Helical surfaces that mix hydrocarbon with charge pose an awkward problem: a binder has to cover the greasy parts without stranding charged groups away from water. The site here, on an archaeal winged helix-turn-helix transcriptional regulator, is such a surface, with leucines and isoleucines set among glutamates and lysines. The binder is a nanobody (VHH). All structures and binding changes come from computer modeling, and none is measured.

Target sequence: MKNELLILKALADETRLKIVELLIEGEKCVCEIFPYIKRTQSTISLQLEVLKKAGILDSKKQGRKVYYFISNNKIYSILELLGIKTDKKNKNNGNNKDYKNKTYKK

Starting nanobody: EVQLVESGGGLVQTGDSLRLSCAASGSARIRLLSAWFRQAPGKQRELVARVNFLYRKTYADFAKVRFTISRDTAKQTVYLQMSSLRPEDTAVYYCAVIYHGERYWGQGTQVTVSS

A model of the two together, with the target as the first chain:
């Protein structure tokens, strides 16, 4: 079960999860990732390599830049499941709980 | 099969508000990433707003103050609340989602803002 453990270990990091989050819409080079993460470009490059080794990302050269992208469809499913938990727990973030319709608690 | 249907467009006056809806049906799920784009005649389609599975929202500069993206995942519906509308907001507005790594588009809904 090496592939599954590698995936879980690679996603269990705040920086790496943010990188994967940014790539949901499509490929990006390091220059497009760097502005959203408070780490050096060399650190981001190391994290991208961890994600590649885990089979989460792949890369391709396009012109003078290297673009990274999610290469494993399981990743999209994992992220969707994480969102279900967040959705279901919605913690009263204004969804009518304190508005005129405060009728119940979950 | 993924199907997205936008509604709520129409003709409005400068300064009005309008709420767009996008209903996802079939096997589609809106949780991973949902977005609104717009395309004015003769222009390229541009991002208006998006929201991802962690509820992080991103807005184009023209939309940051005046527009709000939201979702109702129980209804599988994505919304765009638009306020203080201007003639330059006139465009066809498209819903988009990422599902299983693929982007899907609706057919669009026309918004026309008269001066």
């Amino acid at each position: 079960m090496k592939n599954e453990l590698l995936i879980l270990k690679a996603l269990a990091d705040e920086t790496r999860l943010k990188i994967v989050e940014l790539l949901i819409e499509g490929e990006k080079c390091v220059c497009e990732i760097f502005p959203y993460i408070k780490r050096t470009q060399s650190t981001i490059s190391l994290q991208l390599e961890v994600l590649k080794k885990a089979g989460i990302l792949d890369s391709k050269k396009q012109g003078r830049k290297v673009y990274y992208f999610i290469s494993n469809n399981k990743i999209y499913s994992i992220l969707e499941l994480l969102g279900i938990k967040t959705d279901k727990k919605n913690k009263n973030n204004g969804n009518n709980k304190d508005y005129k319709n405060k009728t119940y608690k979950k | 099969e993924v199907q997205l249907v936008e509604s709520g467009g129409g003709l409005v006056q400068t300064g009005d508000s309008l709420r767009l809806s996008c209903a996802a049906s079939g096997s589609a799920r809106i949780r991973l990433l949902s977005a609104w784009f717009r395309q004015a005649p003769g222009k390229q389609r541009e991002l208006v707003a998006r929201v991802n599975f962690l509820y992080r929202k991103t807005y184009a500069d023209f939309a940051k103050v005046r527009f709000t993206i939201s979702r109702d995942t129980a209804k599988q519906t994505v919304y765009l609340q638009m306020s203080s509308l201007r003639p330059e907001d006139t465009a066809v507005y498209y819903c988009a989602v990422i599902y299983h790594g693929e982007r899907y588009w609706g057919q669009g809904t026309q918004v026309t803002v008269s001066s």

Residues are numbered sequentially along each chain, without an antibody numbering scheme. Each candidate is made from, and compared with, the best design so far, called the reference. Mutations are always in the nanobody.

## Candidate 1: L32S

According to the prediction, the L32S variant binds the target worse than the reference. Leu32, in CDR1, rests against the target's Ile24, Tyr76, Leu79 and Glu80. With serine the model cannot place the nanobody reliably, probably because a small polar side chain leaves this largely nonpolar patch uncovered.

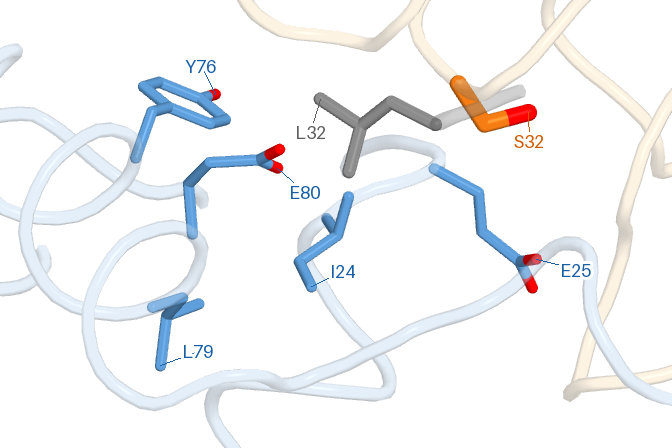
L32S beside target Ile24, Tyr76, Leu79 and Glu80, with the old side chain gray, the new one orange and target residues blue. The close-ups each come from a single predicted structure, whose polar contacts are dashed; the description keeps to bonds found in a majority of the models.

## Candidate 2: R50K

The R50K mutation is predicted to leave affinity about the same. Lysine at this CDR2 position keeps arginine's contact and salt bridge with target Glu25, suggesting that either positive group serves. The nanobody's Leu33 loses touch with target Ile24, and the reference stands.

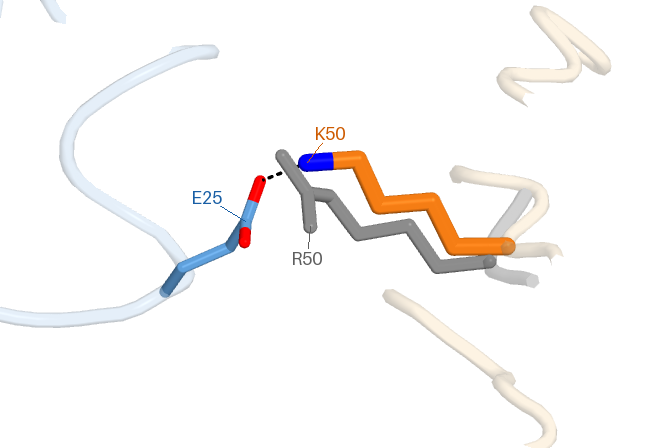
R50K beside target Glu25.

## Candidate 3: L54F

The modeled interface after L54F is plausibly less stable. Leu54, in CDR2, only grazes target Glu21, and phenylalanine leaves the binding geometry uncertain. The ring may be too bulky, but so faint a contact explains little.

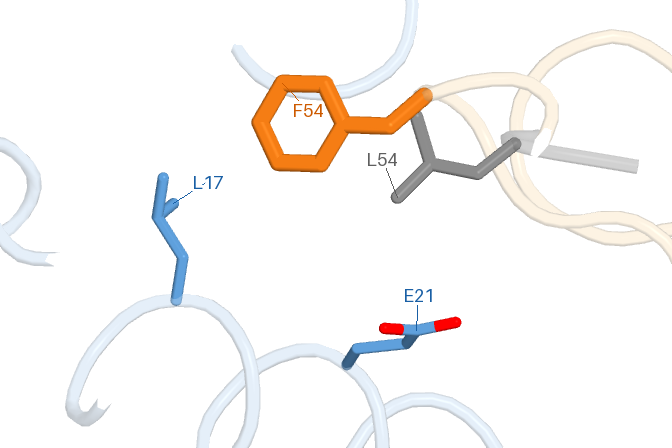
L54F with target Leu17 and Glu21.

## Candidate 4: I98T and G101R

What is modeled here is I98T with G101R, both in CDR3, and the pair appears to impair binding. In the reference, Ile98 lies against target Ile24 and Gly101 brushes target Tyr76. The variant finds no dependable placement. Threonine offers less hydrocarbon and arginine adds bulk, so either could be responsible.

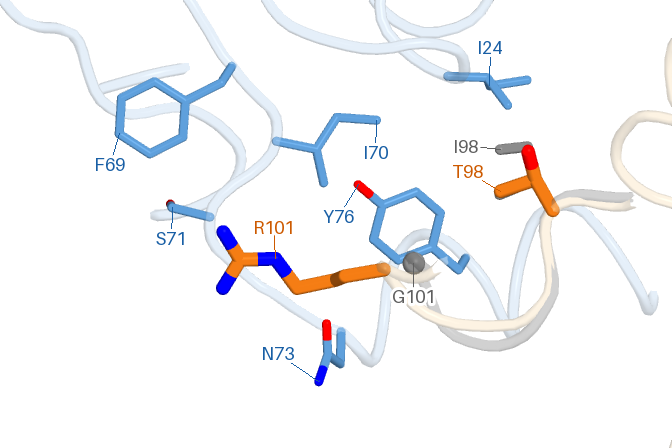
I98T and G101R laid onto the reference pose, near target Ile24, Asn73 and Tyr76.

## Candidate 5: R50I

The R50I variant is predicted to associate with the target less readily than the reference. Isoleucine cannot form Arg50's salt bridge to target Glu25, and no clear arrangement emerges. Since lysine is tolerated, positive charge seems to be what this position supplies.

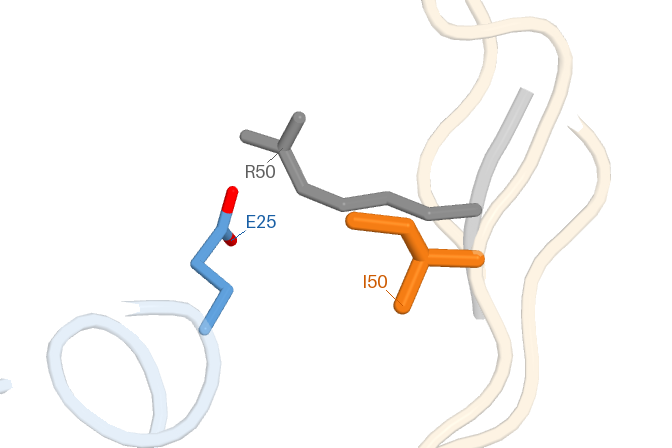
R50I beside target Glu25.

## Candidate 6: F53R

According to the prediction, the F53R variant binds worse than the reference. The Phe53 ring, in CDR2, nestles among the target's Glu21, Ile24, Leu79 and Leu82. With arginine the docking is uncertain, likely because a charged group suits three aliphatic neighbors poorly, even with a glutamate nearby.

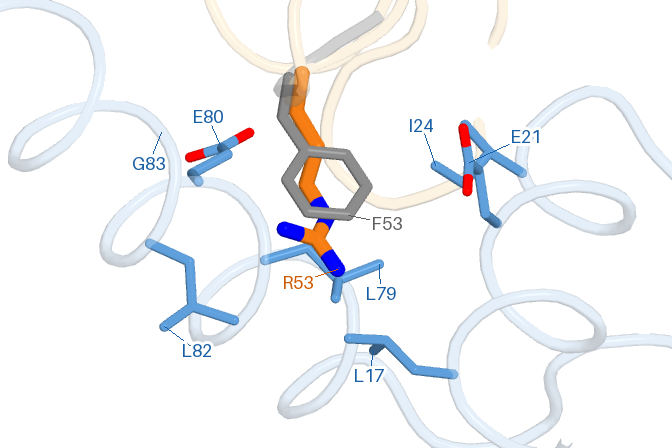
F53R laid onto the reference pose, among target Glu21, Ile24, Leu79 and Leu82.

## Candidate 7: L32N

The L32N mutation compromises predicted affinity. Asparagine is close to leucine in size, yet the model finds no trustworthy replacement for leucine's fit against target Ile24, Tyr76, Leu79 and Glu80. Together with serine, this suggests that nonpolar character matters here, beyond filling space.

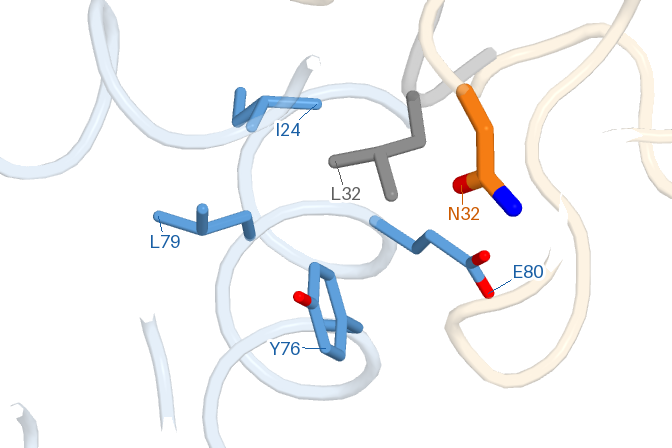
L32N laid onto the reference pose, with target Ile24, Tyr76, Leu79 and Glu80.

## Candidate 8: R29S and I98M

The modeled interface after R29S and I98M is plausibly more stable. In CDR1, Arg29 has no lasting target contact, whereas Ser29 touches and hydrogen-bonds to target Glu80. Met98 keeps isoleucine's nonpolar contact with target Ile24. The new bond or methionine's flexibility could help, but the credit cannot be divided. Both mutations carry forward into the new reference.

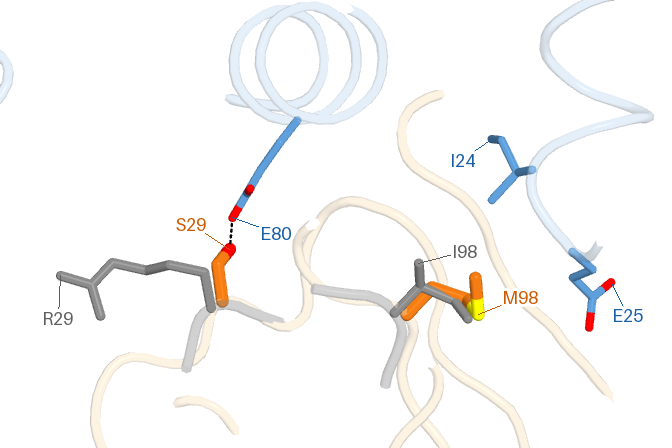
R29S and I98M with target Ile24, Glu25 and Glu80.

## Candidate 9: L32R

L32R, when modeled, appears to impair binding severely. Leu32 covers target Ile24, Tyr76 and Leu79 in this reference, and with arginine the nanobody has no well-defined position. Burying a long, charged side chain against these residues is presumably costly.

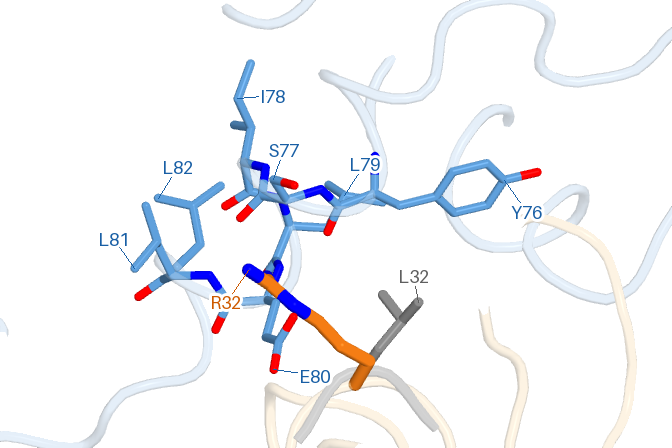
L32R laid onto the reference pose, near target Tyr76, Leu79 and Glu80.

## Candidate 10: T58K and H100Y

The variant with T58K and H100Y is expected to associate less readily than the reference. In CDR2, Thr58 has no consistent partner, and Lys58 just reaches target Tyr36. In CDR3, His100 skims target Asn73, Tyr76, Ser77 and Glu80, while Tyr100 settles against Asn73 and Ser77 and hydrogen-bonds to the latter.

Elsewhere, the nanobody's Arg103 loses its salt bridge to target Glu25, and its Arg50 and Arg56 lose packing against target Glu25 and Glu21, respectively. These losses may outweigh the local gain, though neither mutation can be singled out.

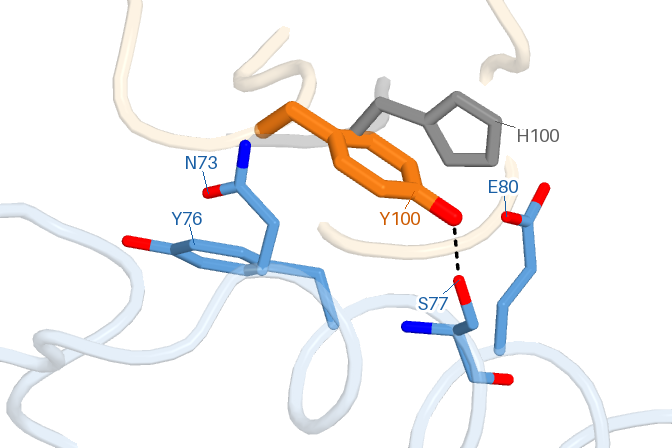
H100Y with target Asn73, Tyr76, Ser77 and Glu80.

## Candidate 11: L33Y

According to the prediction, the L33Y variant binds worse than the reference. Tyrosine in this CDR1 position keeps leucine's contacts with target Ile24 and Glu25 and adds a hydrogen bond to Glu25. The contacts do not account for the decline.

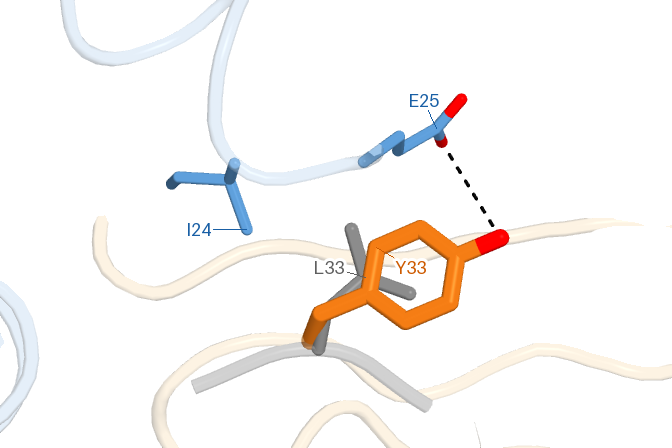
L33Y beside target Ile24 and Glu25.

## Candidate 12: R31G

The R31G mutation greatly boosts predicted affinity. Arg31, in CDR1, leans on target Ile84, whereas Gly31 only brushes target Leu79, Glu80, Gly83 and Ile84.

The nanobody shifts. Its Leu54 now meets target Glu21, and its Tyr55 lies against target Gly83 and hydrogen-bonds to the backbone of target Leu82, although its Met98 leaves target Ile24. Removing the long side chain plausibly lets CDR2 seat more closely. This variant becomes the reference.

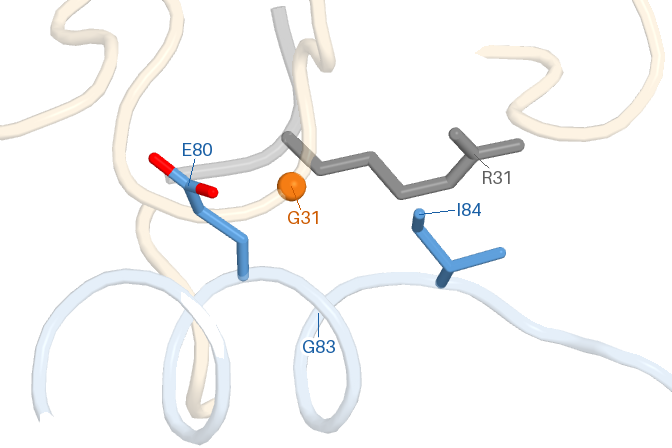
R31G with target Glu80, Gly83 and Ile84.

## Candidate 13: Y55E

The modeled interface after Y55E is plausibly far less stable. Tyr55 bonds to the backbone of target Leu82 and contacts target Gly83 and Lys85, while glutamate keeps only a faint touch on Lys85. The nanobody moves, losing its Leu54 contact with target Glu21 and its Arg71 hydrogen bond to the target's Gly83 backbone. An opposite charge near the lysine seems a poor substitute for the ring and hydroxyl.

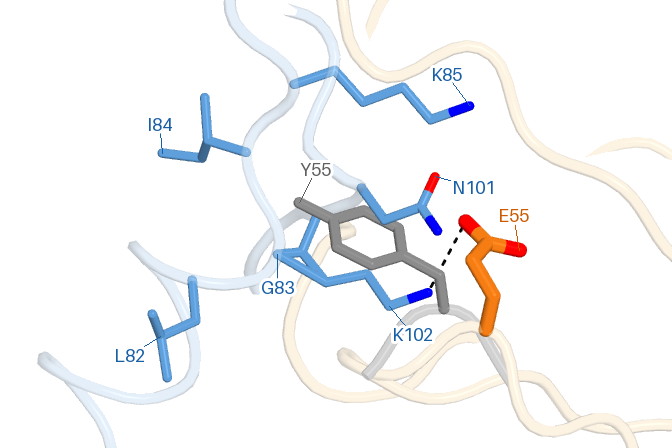
Y55E with target Leu82, Gly83, Ile84 and Lys85.

## Candidate 14: L32Y and R103K

The combination of L32Y and R103K appears, in the model, to impair binding severely. It replaces both the leucine covering target Ile24, Tyr76 and Leu79 and the CDR3 arginine paired with target Glu25, and no convincing complex results. Earlier substitutions at position 32 make tyrosine a suspect, but lysine's shorter reach could also contribute.

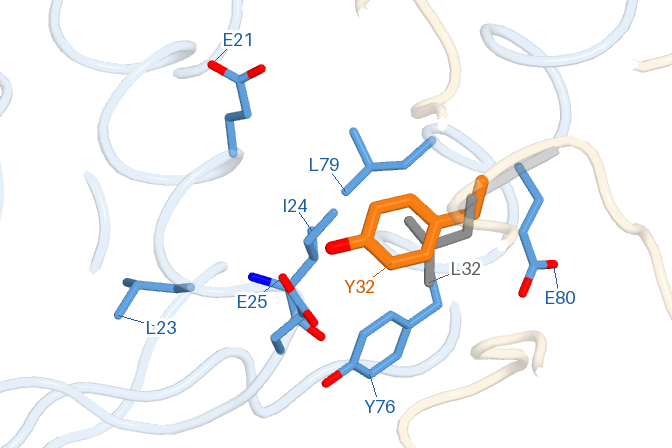
L32Y laid onto the reference pose, near target Ile24, Tyr76, Leu79 and Glu80.

## Candidate 15: Y99N

The Y99N variant is predicted to associate far less readily than the reference. Tyr99, in CDR3, lies against target Glu80, and with asparagine the model cannot settle on a placement. One contact hardly explains so large an effect, so the ring may also support the loop's shape.

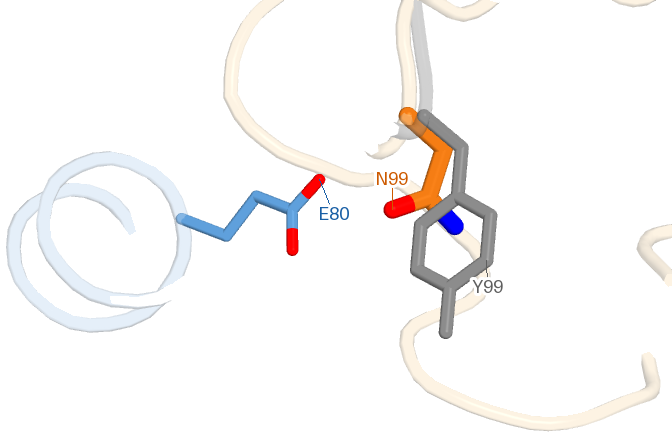
Y99N laid onto the reference pose, beside target Glu80.

## Candidate 16: N52T

According to the prediction, the N52T variant binds better than the reference. Threonine in this CDR2 position keeps asparagine's hydrogen bond to target Glu21 and adds close packing against it, perhaps through its methyl group. The nanobody's Met98 regains target Ile24, while its Arg71 gives up the bond to the target's Gly83 backbone. N52T is carried forward.

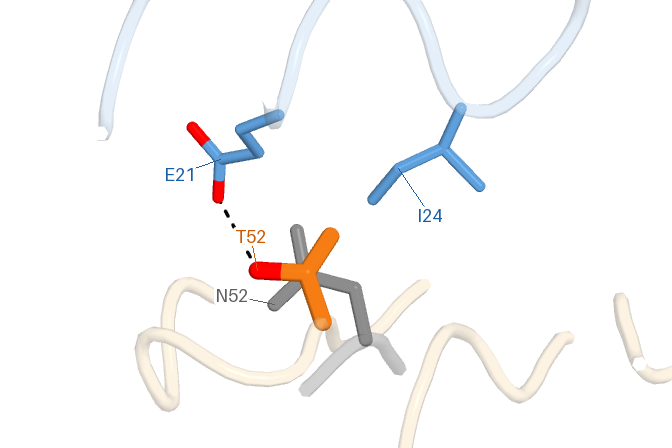
N52T with target Glu21 and Ile24.

## Candidate 17: R103G

The R103G mutation severely compromises predicted affinity. Arg103's salt bridge to target Glu25 disappears, and glycine merely grazes target Tyr104 and Lys105 as the nanobody shifts. Its Leu33 leaves target Ile24, and its Phe53 leaves target Leu17 and Leu82. New contacts, from its Phe53 and Leu54 to target Ile84 and from its Leu47 to target Tyr99, apparently do not compensate. The salt bridge likely helps fix the orientation.

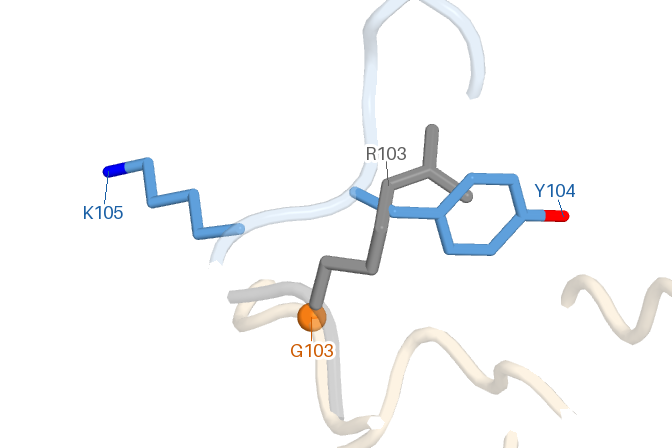
R103G with the old binder laid onto the new pose, near target Tyr104 and Lys105.

## The resulting design

The best design is candidate 16, carrying R29S, R31G, N52T and I98M. It is predicted to bind far better than the starting nanobody, with a confidently modeled interface.

Final nanobody: EVQLVESGGGLVQTGDSLRLSCAASGSASIGLLSAWFRQAPGKQRELVARVTFLYRKTYADFAKVRFTISRDTAKQTVYLQMSSLRPEDTAVYYCAVMYHGERYWGQGTQVTVSS

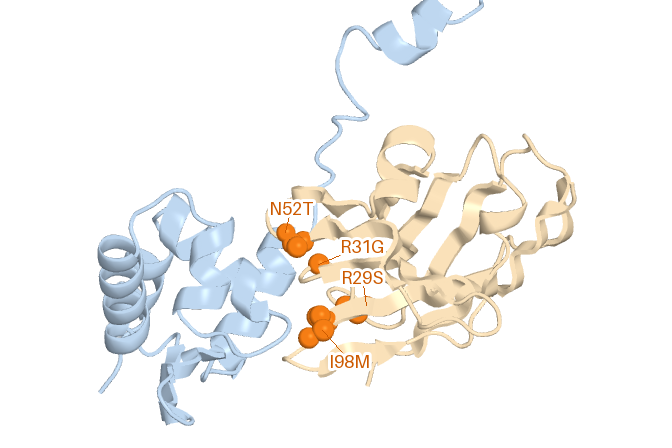
The final complex, with the target pale blue, the nanobody pale orange and the side chains that differ from the start as orange spheres.

## What the target wants

The predictions favor nonpolar cover for the target's Leu17, Ile24, Tyr76, Leu79 and Leu82, supplied chiefly by the nanobody's Leu32 and Phe53, with Leu33, Leu54 and Met98 alongside. Around that patch they favor positive side chains: arginine or lysine at nanobody position 50 and arginine at 103 for target Glu25. Target Glu21 pairs with the nanobody's Arg56 and is better served by threonine than asparagine at position 52.

Toward the site's edge, the favored nanobody residues are glycine at 31, apparently to make room, Tyr55 against the target's Leu82 backbone and Gly83, and Tyr99 against target Glu80. In the final model, the nanobody's His100 also hydrogen-bonds to target Ser77 and Glu80, and its framework Thr73 reaches target Ile84 and Lys85.

The predictions argue against polar or charged replacements for the nanobody's Leu32 and Phe53, aromatic rings at 33 or 54, loss of the positive charge at 50 or 103, and smaller polar or acidic residues in place of Tyr55 and Tyr99.